# Mutating a nanobody against a DUF1330 protein

The target is a DUF1330 domain-containing protein from Rhodobacterales.

Target sequence: MTATVIALVTLREDQQLALSEYLRVTEPLLKKAGGRVVKRFEINEVIVGHRPARSVVIVEYPDRAAVDSVFESPEYKGIIPVRDIAFADYHVSIVET

Starting nanobody, numbered sequentially along its chain: AVQLQASGGGFVQPGGSLRLSCAASGFTSSIVATGWFRQAPGKEREFVSYIRWSDGSTYYEDSVKGRFTISRDNSKNTVYLQMNSLRAEDTATYYCAALTVDRSSGRYGDYWGQGTQVTVSS

Structure prediction before any mutation:
Amino acid sequence: MTATVIALVTLREDQQLALSEYLRVTEPLLKKAGGRVVKRFEINEVIVGHRPARSVVIVEYPDRAAVDSVFESPEYKGIIPVRDIAFADYHVSIVET
Amino acid sequence: AVQLQASGGGFVQPGGSLRLSCAASGFTSSIVATGWFRQAPGKEREFVSYIRWSDGSTYYEDSVKGRFTISRDNSKNTVYLQMNSLRAEDTATYYCAALTVDRSSGRYGDYWGQGTQVTVSS
Repeated sequence: MTATVIALVTLREDQQLALSEYLRVTEPLLKKAGGRVVKRFEINEVIVGHRPARSVVIVEYPDRAAVDSVFESPEYKGIIPVRDIAFADYHVSIVET
Repeated sequence: AVQLQASGGGFVQPGGSLRLSCAASGFTSSIVATGWFRQAPGKEREFVSYIRWSDGSTYYEDSVKGRFTISRDNSKNTVYLQMNSLRAEDTATYYCAALTVDRSSGRYGDYWGQGTQVTVSS
């Protein structure tokens, strides 16, 4: 059963090297798990409510175990301090498809 | 505080070469990585390359791979970017940055230098 993940993220603009290091660690994890970025949006304008994020990223994984293999990995856990510098907000959820 | 000094920019014709330097001072030895970013007029700053201090591993943006080489001098806290086969689209202000960690607190942070201008024109 394909698992779809939505990421709601906002970058810290002055922390681009931290972002580069985060991506160096996490992109191979996503690829190894069979994850695929299927869509990315930049939120331009809020019509109603508060801004939920700057960017929205939709990632498909083969199944829930593949999602867990990324986010529960020692490699991912080890990069969380760098993630927390690179992003002002970082929220990842599994969504119903 | 931490200071990064980028130098080595200039004017060069297409196909030419330049070598940029990034000297770090004020650091306590907690550098994780040092890298280069660039910003052309009217464009957003983009990643160019970085080098990790622990193992010397390197990473490059696809458009510069094979043309640019990042290296470091361990004894001087200095990182170099050798830019060969330069093209007009490489024209930009080049910034160096260092990712550091405070070993006692575990906190990370980016530190940025002033830019150095690279202009590639006929």

All structures here are predicted, and every binding outcome is computed from them rather than measured.

## 1. Leu99Ile

With Leu99Ile in CDR3, predicted binding to the target drops sharply. In the starting design, our first reference, Leu99 rests against the target's helical residues Leu17, Ala18 and Glu21. The mutant cannot be placed reliably on the target. Isoleucine matches leucine in size but branches at the β-carbon, next to the backbone, so shape may matter here. Leu99 stays.

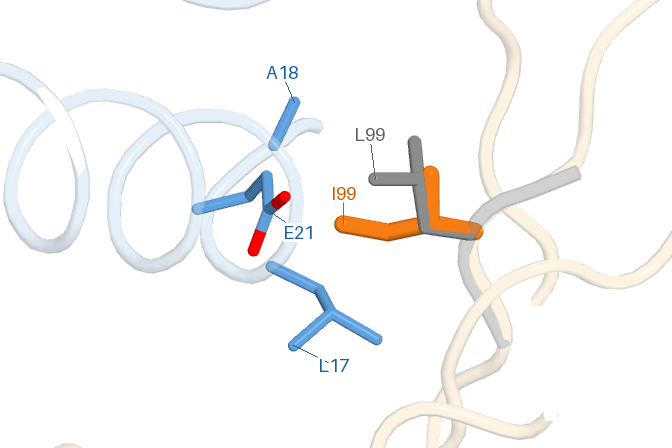
Leu99Ile overlaid on the reference pose, with the old side chain gray, the new one orange and target Leu17, Ala18 and Glu21 blue. Dashes in these pictures mark polar contacts in a single prediction; only those that persist from model to model count as bonds in the text.

## 2. Ala97Met

For modelled binding, Ala97Met in CDR3 is highly detrimental. Ala97 only grazes target Leu17, and with methionine no dependable binding arrangement emerges. A light contact need not mean spare room, and the longer side chain probably does not fit. The reference is unchanged.

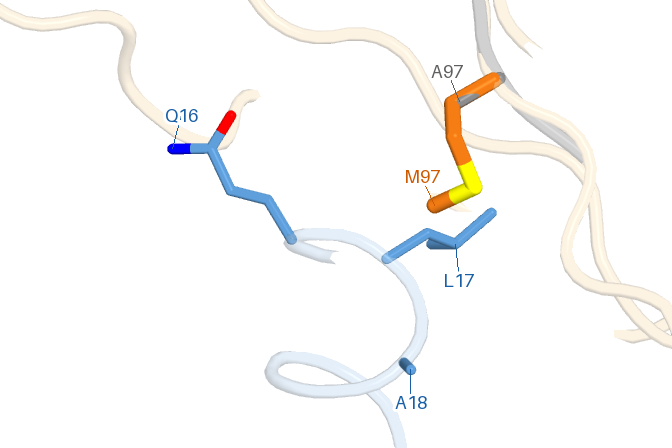
Ala97Met overlaid on the reference pose, beside target Gln16, Leu17 and Ala18.

## 3. Asp110Leu

Compared with the reference, the CDR3 mutant Asp110Leu is predicted to bind better. Asp110 lies against target Gln15 and Leu17, hydrogen-bonds to the backbone of target Gln16, Leu17 and Ala18, and bonds through its own backbone to Gln15. Leu110 gives up these bonds and merely brushes target Gln15, Leu17 and Ile85.

The nanobody also shifts. Its Val32 now meets target Glu21, its Phe47 meets target Gln16, and its Phe37 moves from target Gln16 and Leu17 to Asp14. Binder Tyr50 loses a hydrogen bond to target Glu21. The leucine's own contacts do not explain the gain, which may come from the new pose or from no longer having to bury a charge. This mutant becomes the reference.

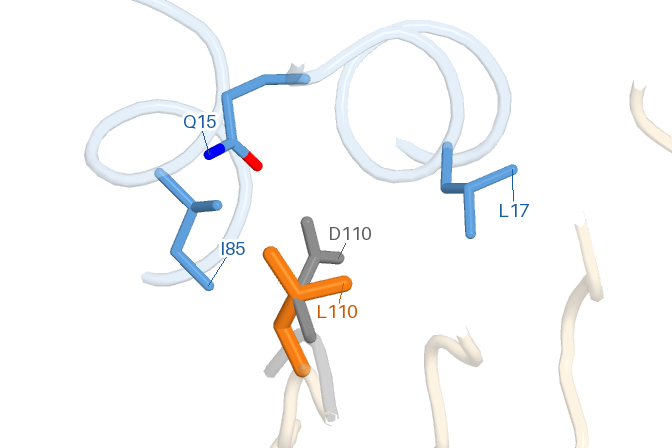
Asp110Leu, with the earlier binder overlaid on the new pose, beside target Gln15, Leu17 and Ile85.

## 4. Val32Tyr

Owing to Val32Tyr in CDR1, the modelled complex weakens greatly. Val32 sits against target Glu21, whereas the tyrosine mutant has no trustworthy pose. A large aromatic ring may be too much for this spot, and the reference keeps valine.

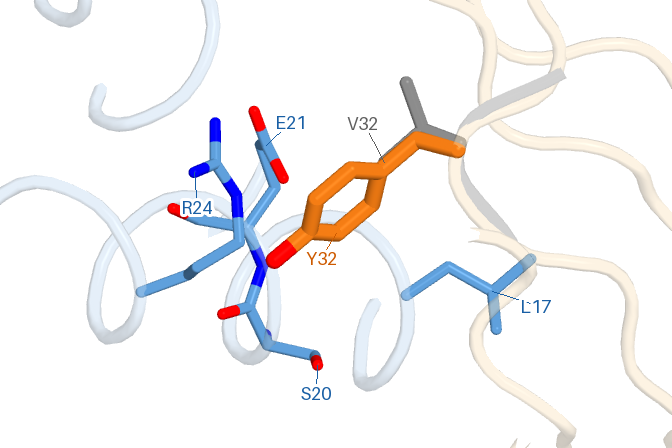
Val32Tyr overlaid on the reference pose, beside target Leu17, Ser20, Glu21 and Arg24.

## 5. Val32Ile

Should the binder carry Val32Ile, its affinity is expected to fall. Isoleucine keeps valine's branching and adds just one carbon, yet the packing against target Glu21 gives way to an uncertain placement. The penalty is smaller than with tyrosine, which would fit a tight space. The mutation is dropped.

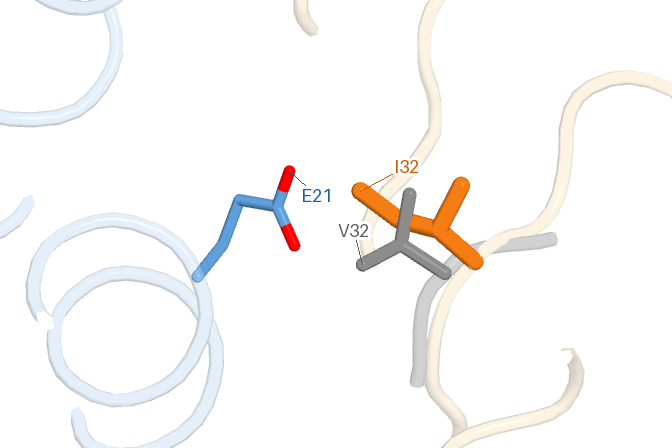
Val32Ile beside target Glu21.

## 6. Val32Thr

Given Val32Thr, computed binding drops steeply. Threonine has nearly the shape of the valine that touches target Glu21, with a hydroxyl replacing a methyl, but the mutant finds no convincing pose. Bulk cannot account for this. Together, the mutants at position 32 suggest a need for a side chain both compact and nonpolar, perhaps to lie along the glutamate's hydrocarbon stem. Val32 remains.

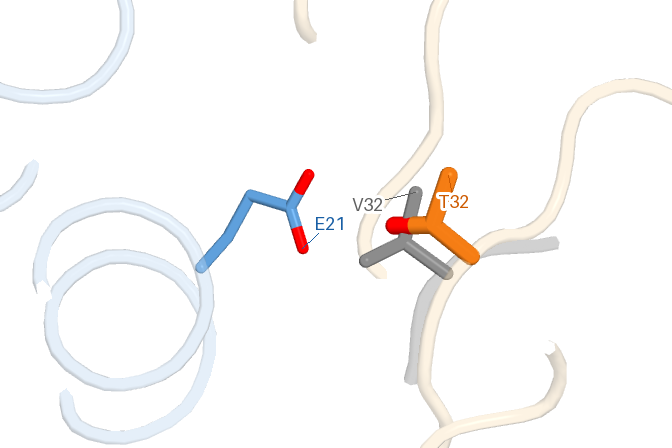
Val32Thr beside target Glu21.

## 7. Ala97Tyr

For predicted binding, Ala97Tyr is very harmful. In the current reference, Ala97 still makes only glancing contact with target Leu17. Tyrosine, like methionine, leaves the complex poorly defined. Since these chemically different side chains are both large, crowding is the likely cause. Alanine is retained.

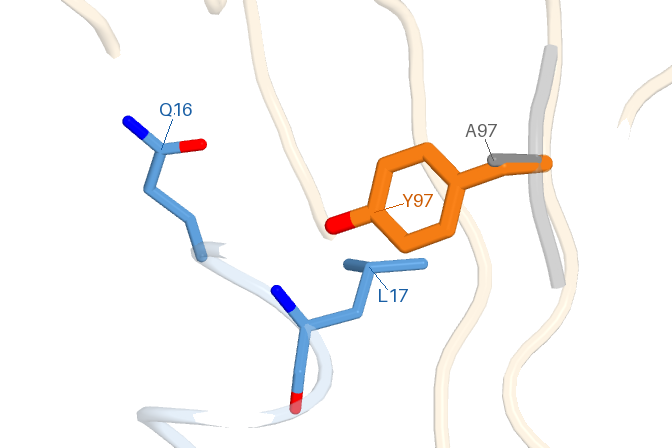
Ala97Tyr overlaid on the reference pose, beside target Gln16 and Leu17.

## 8. Leu99Ile alongside Leu110

Leu99Ile is now assessed against the reference carrying Leu110, and its predicted binding is judged far worse. Here Leu99 contacts target Leu17 and Glu21, while isoleucine again yields no reliable placement. The preference for leucine thus survives the shift in pose, and Leu99 is kept.

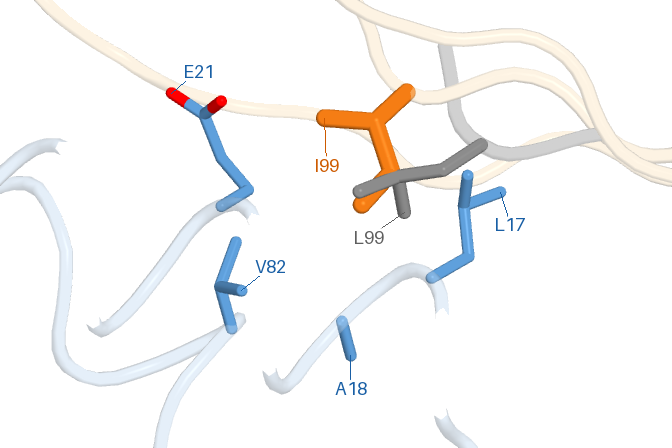
Leu99Ile beside target Leu17, Ala18, Glu21 and Val82.

## 9. Ala33Val

Owing to Ala33Val in CDR1, the predicted complex strengthens. Ala33 hardly reaches target Leu17, but valine's two extra methyl groups let it pack there. Binder Phe37 also regains contact with that leucine, while binder Tyr108 loses contact with target Ile79. Fuller burial of the target's hydrophobic Leu17 plausibly explains the gain. Val33 joins Leu110 in the reference.

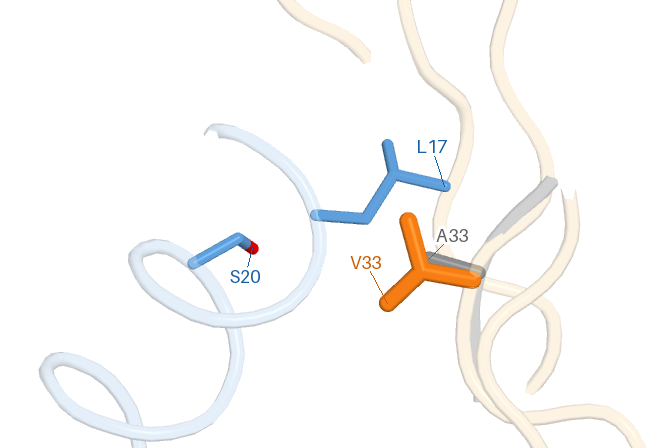
Ala33Val beside target Leu17 and Ser20.

## 10. Gly35Val

Should the binder carry Gly35Val in CDR1, its affinity is predicted to fall a long way. Gly35 lies just within reach of target Leu17, much as Ala33 did, but here valine leaves the binding mode unresolved. The site may have no room for a branched side chain, or may rely on glycine's backbone freedom. Glycine stays.

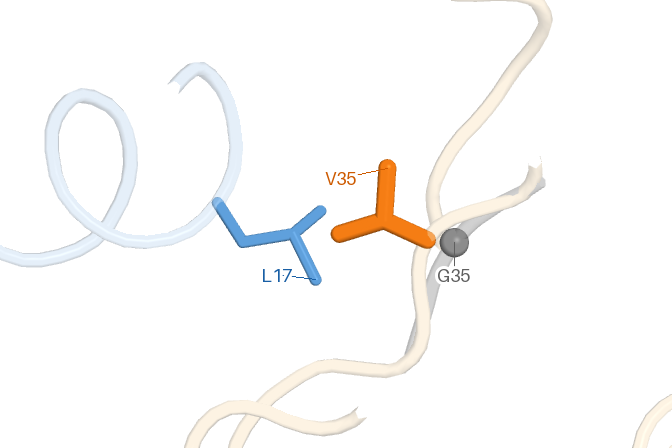
Gly35Val overlaid on the reference pose, beside target Leu17.

## 11. Arg52Tyr

With Arg52Tyr in CDR2, predicted binding rises. Arg52 hydrogen-bonds to the side chain and backbone of target Ser20 and leans on target Arg24. Tyr52 keeps these interactions, adds hydrogen bonds to the side chain and backbone of target Glu21, and packs against that residue too. Binder Leu99 meanwhile loses its contact with target Leu17.

Tyrosine probably suits this helical surface because it offers a ring for packing and a hydroxyl for bonding without putting a positive charge beside the target's arginine. The reference now carries Val33, Tyr52 and Leu110.

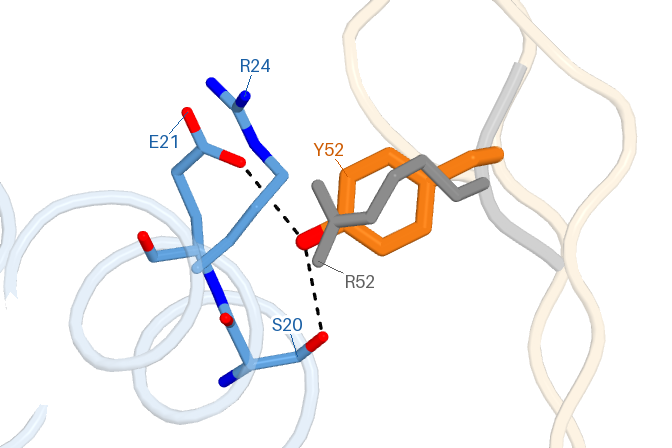
Arg52Tyr beside target Ser20, Glu21 and Arg24.

## 12. Ala97Val

For computed binding, Ala97Val is detrimental. Valine turns alanine's faint touch on target Leu17 into real packing, and binder Phe37 gains contact with target Gln16. These added contacts do not explain the loss. Strain in a cramped site is one possibility, consistent with the heavier penalties for methionine and tyrosine. The reference keeps Ala97.

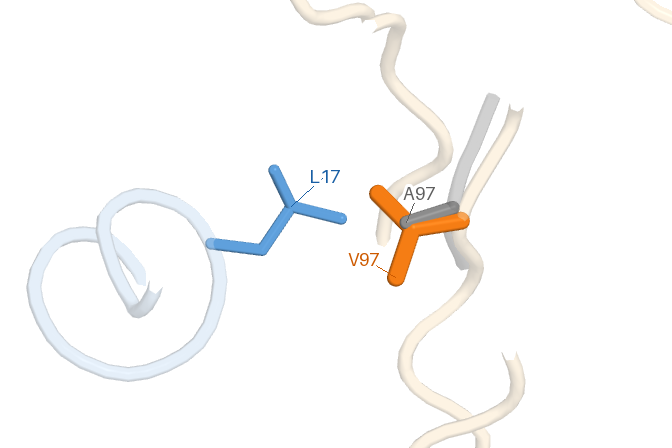
Ala97Val beside target Leu17.

## 13. Tyr50Val

Set against the reference, the CDR2 mutant Tyr50Val is predicted to bind far worse. Tyr50 covers target Leu17 and Ser20 and hydrogen-bonds to the serine. With valine, no credible pose is found, presumably because the short side chain supplies neither the ring's reach nor its hydroxyl. Tyr50 is retained.

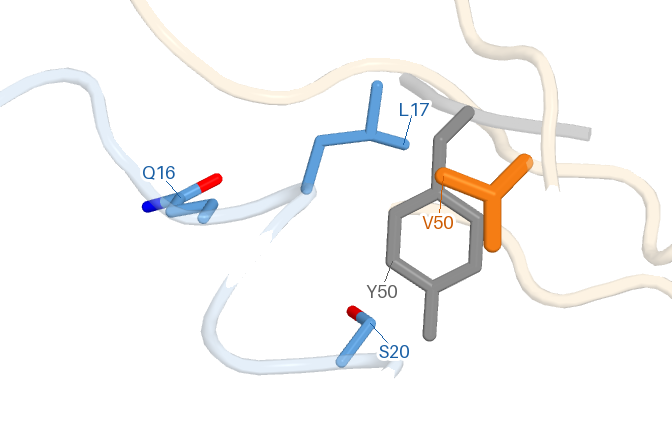
Tyr50Val beside target Gln16, Leu17 and Ser20.

## 14. Tyr52Thr

Owing to Tyr52Thr, the modelled complex weakens severely. Tyrosine's hydrogen bonds and packing across target Ser20, Glu21 and Arg24 shrink to a marginal contact with Ser20, and binder Tyr50 loses its hydrogen bond to that serine. Binder Leu99 regains target Leu17, and binder Tyr108 gains packing and a hydrogen bond with target Glu21, but these do not compensate. A hydroxyl on so short a side chain apparently cannot reach its partners. Tyr52 stays.

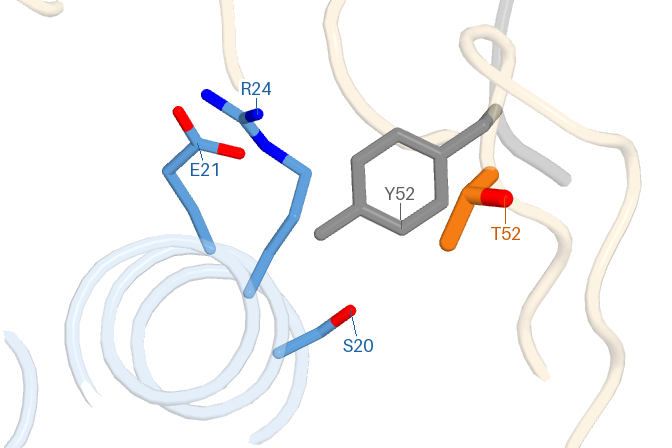
Tyr52Thr beside target Ser20, Glu21 and Arg24.

## 15. Leu99Val

Should the binder carry Leu99Val, its affinity is expected to fall sharply. Leu99 now packs only against target Glu21, yet replacing it makes the whole placement uncertain. Valine and isoleucine are both β-branched, which suggests that this site favors leucine's branching farther from the backbone. The reference is unchanged.

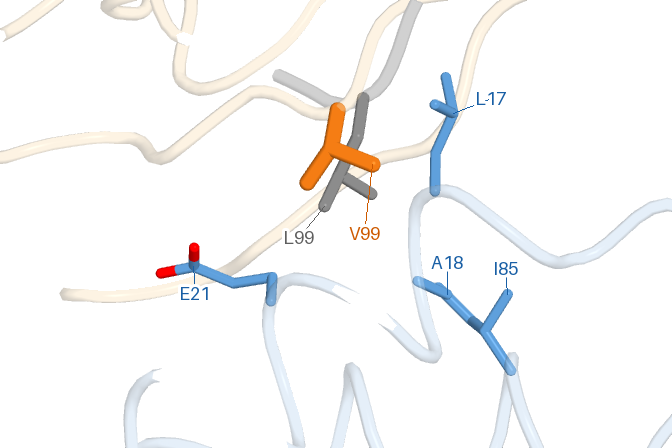
Leu99Val beside target Leu17, Ala18, Glu21 and Ile85.

## 16. Val33Trp

Given Val33Trp, predicted binding drops heavily. Val33 fits against target Leu17, while the tryptophan mutant settles into no dependable pose. Position 33 seems to have an optimal size, with alanine leaving a gap and tryptophan overfilling it. Valine is kept.

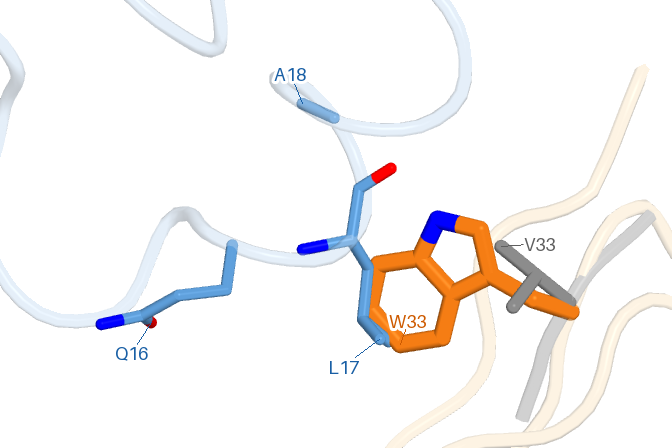
Val33Trp overlaid on the reference pose, beside target Gln16, Leu17 and Ala18.

## What this target wants from a binder

The best design overall is mutant 11, which combines Ala33Val, Arg52Tyr and Asp110Leu. It is predicted to bind far better than the starting nanobody, and its interface is modelled with confidence.

Its sequence: AVQLQASGGGFVQPGGSLRLSCAASGFTSSIVVTGWFRQAPGKEREFVSYIYWSDGSTYYEDSVKGRFTISRDNSKNTVYLQMNSLRAEDTATYYCAALTVDRSSGRYGLYWGQGTQVTVSS

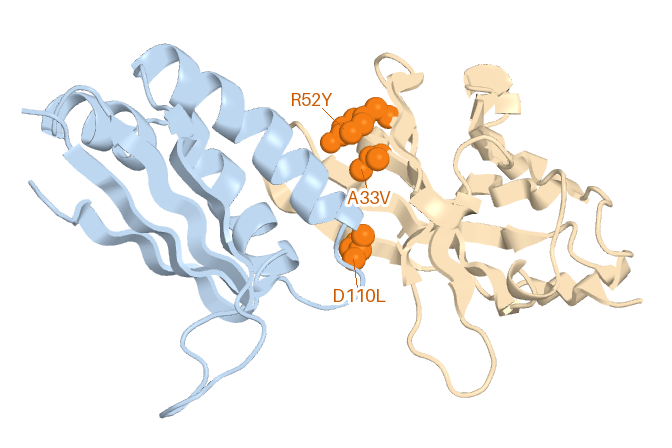
The whole final complex, with the target pale blue, the binder pale orange and the mutated side chains Val33, Tyr52 and Leu110 as orange spheres.

The predictions favor a close fit to the target's helical face at Leu17, Ser20, Glu21 and Arg24. Target Leu17 takes nonpolar packing from binder Val33, Phe37 and Tyr50. The polar part of that face suits tyrosines at binder positions 50 and 52, which both pack and hydrogen-bond, while binder Val32 and Leu99 lie against target Glu21.

Around this core, the binder's framework residues Phe37, Arg45 and Trp112 meet target Asp14, with Arg45 forming a salt bridge. Binder Phe47 meets target Gln16, and binder Tyr108 meets target Val82. These binder positions are untested by mutation. At binder position 110, leucine is favored over aspartate despite making little contact itself.

In the binder, the predictions argue against enlarging Gly35 or Ala97, putting a larger or polar side chain at 32 or a very bulky one at 33, shortening the side chains at 50 and 52, and introducing β-branching at 99. They favor side chains matched in size and shape to each site, since extra contacts alone do not ensure better predicted binding.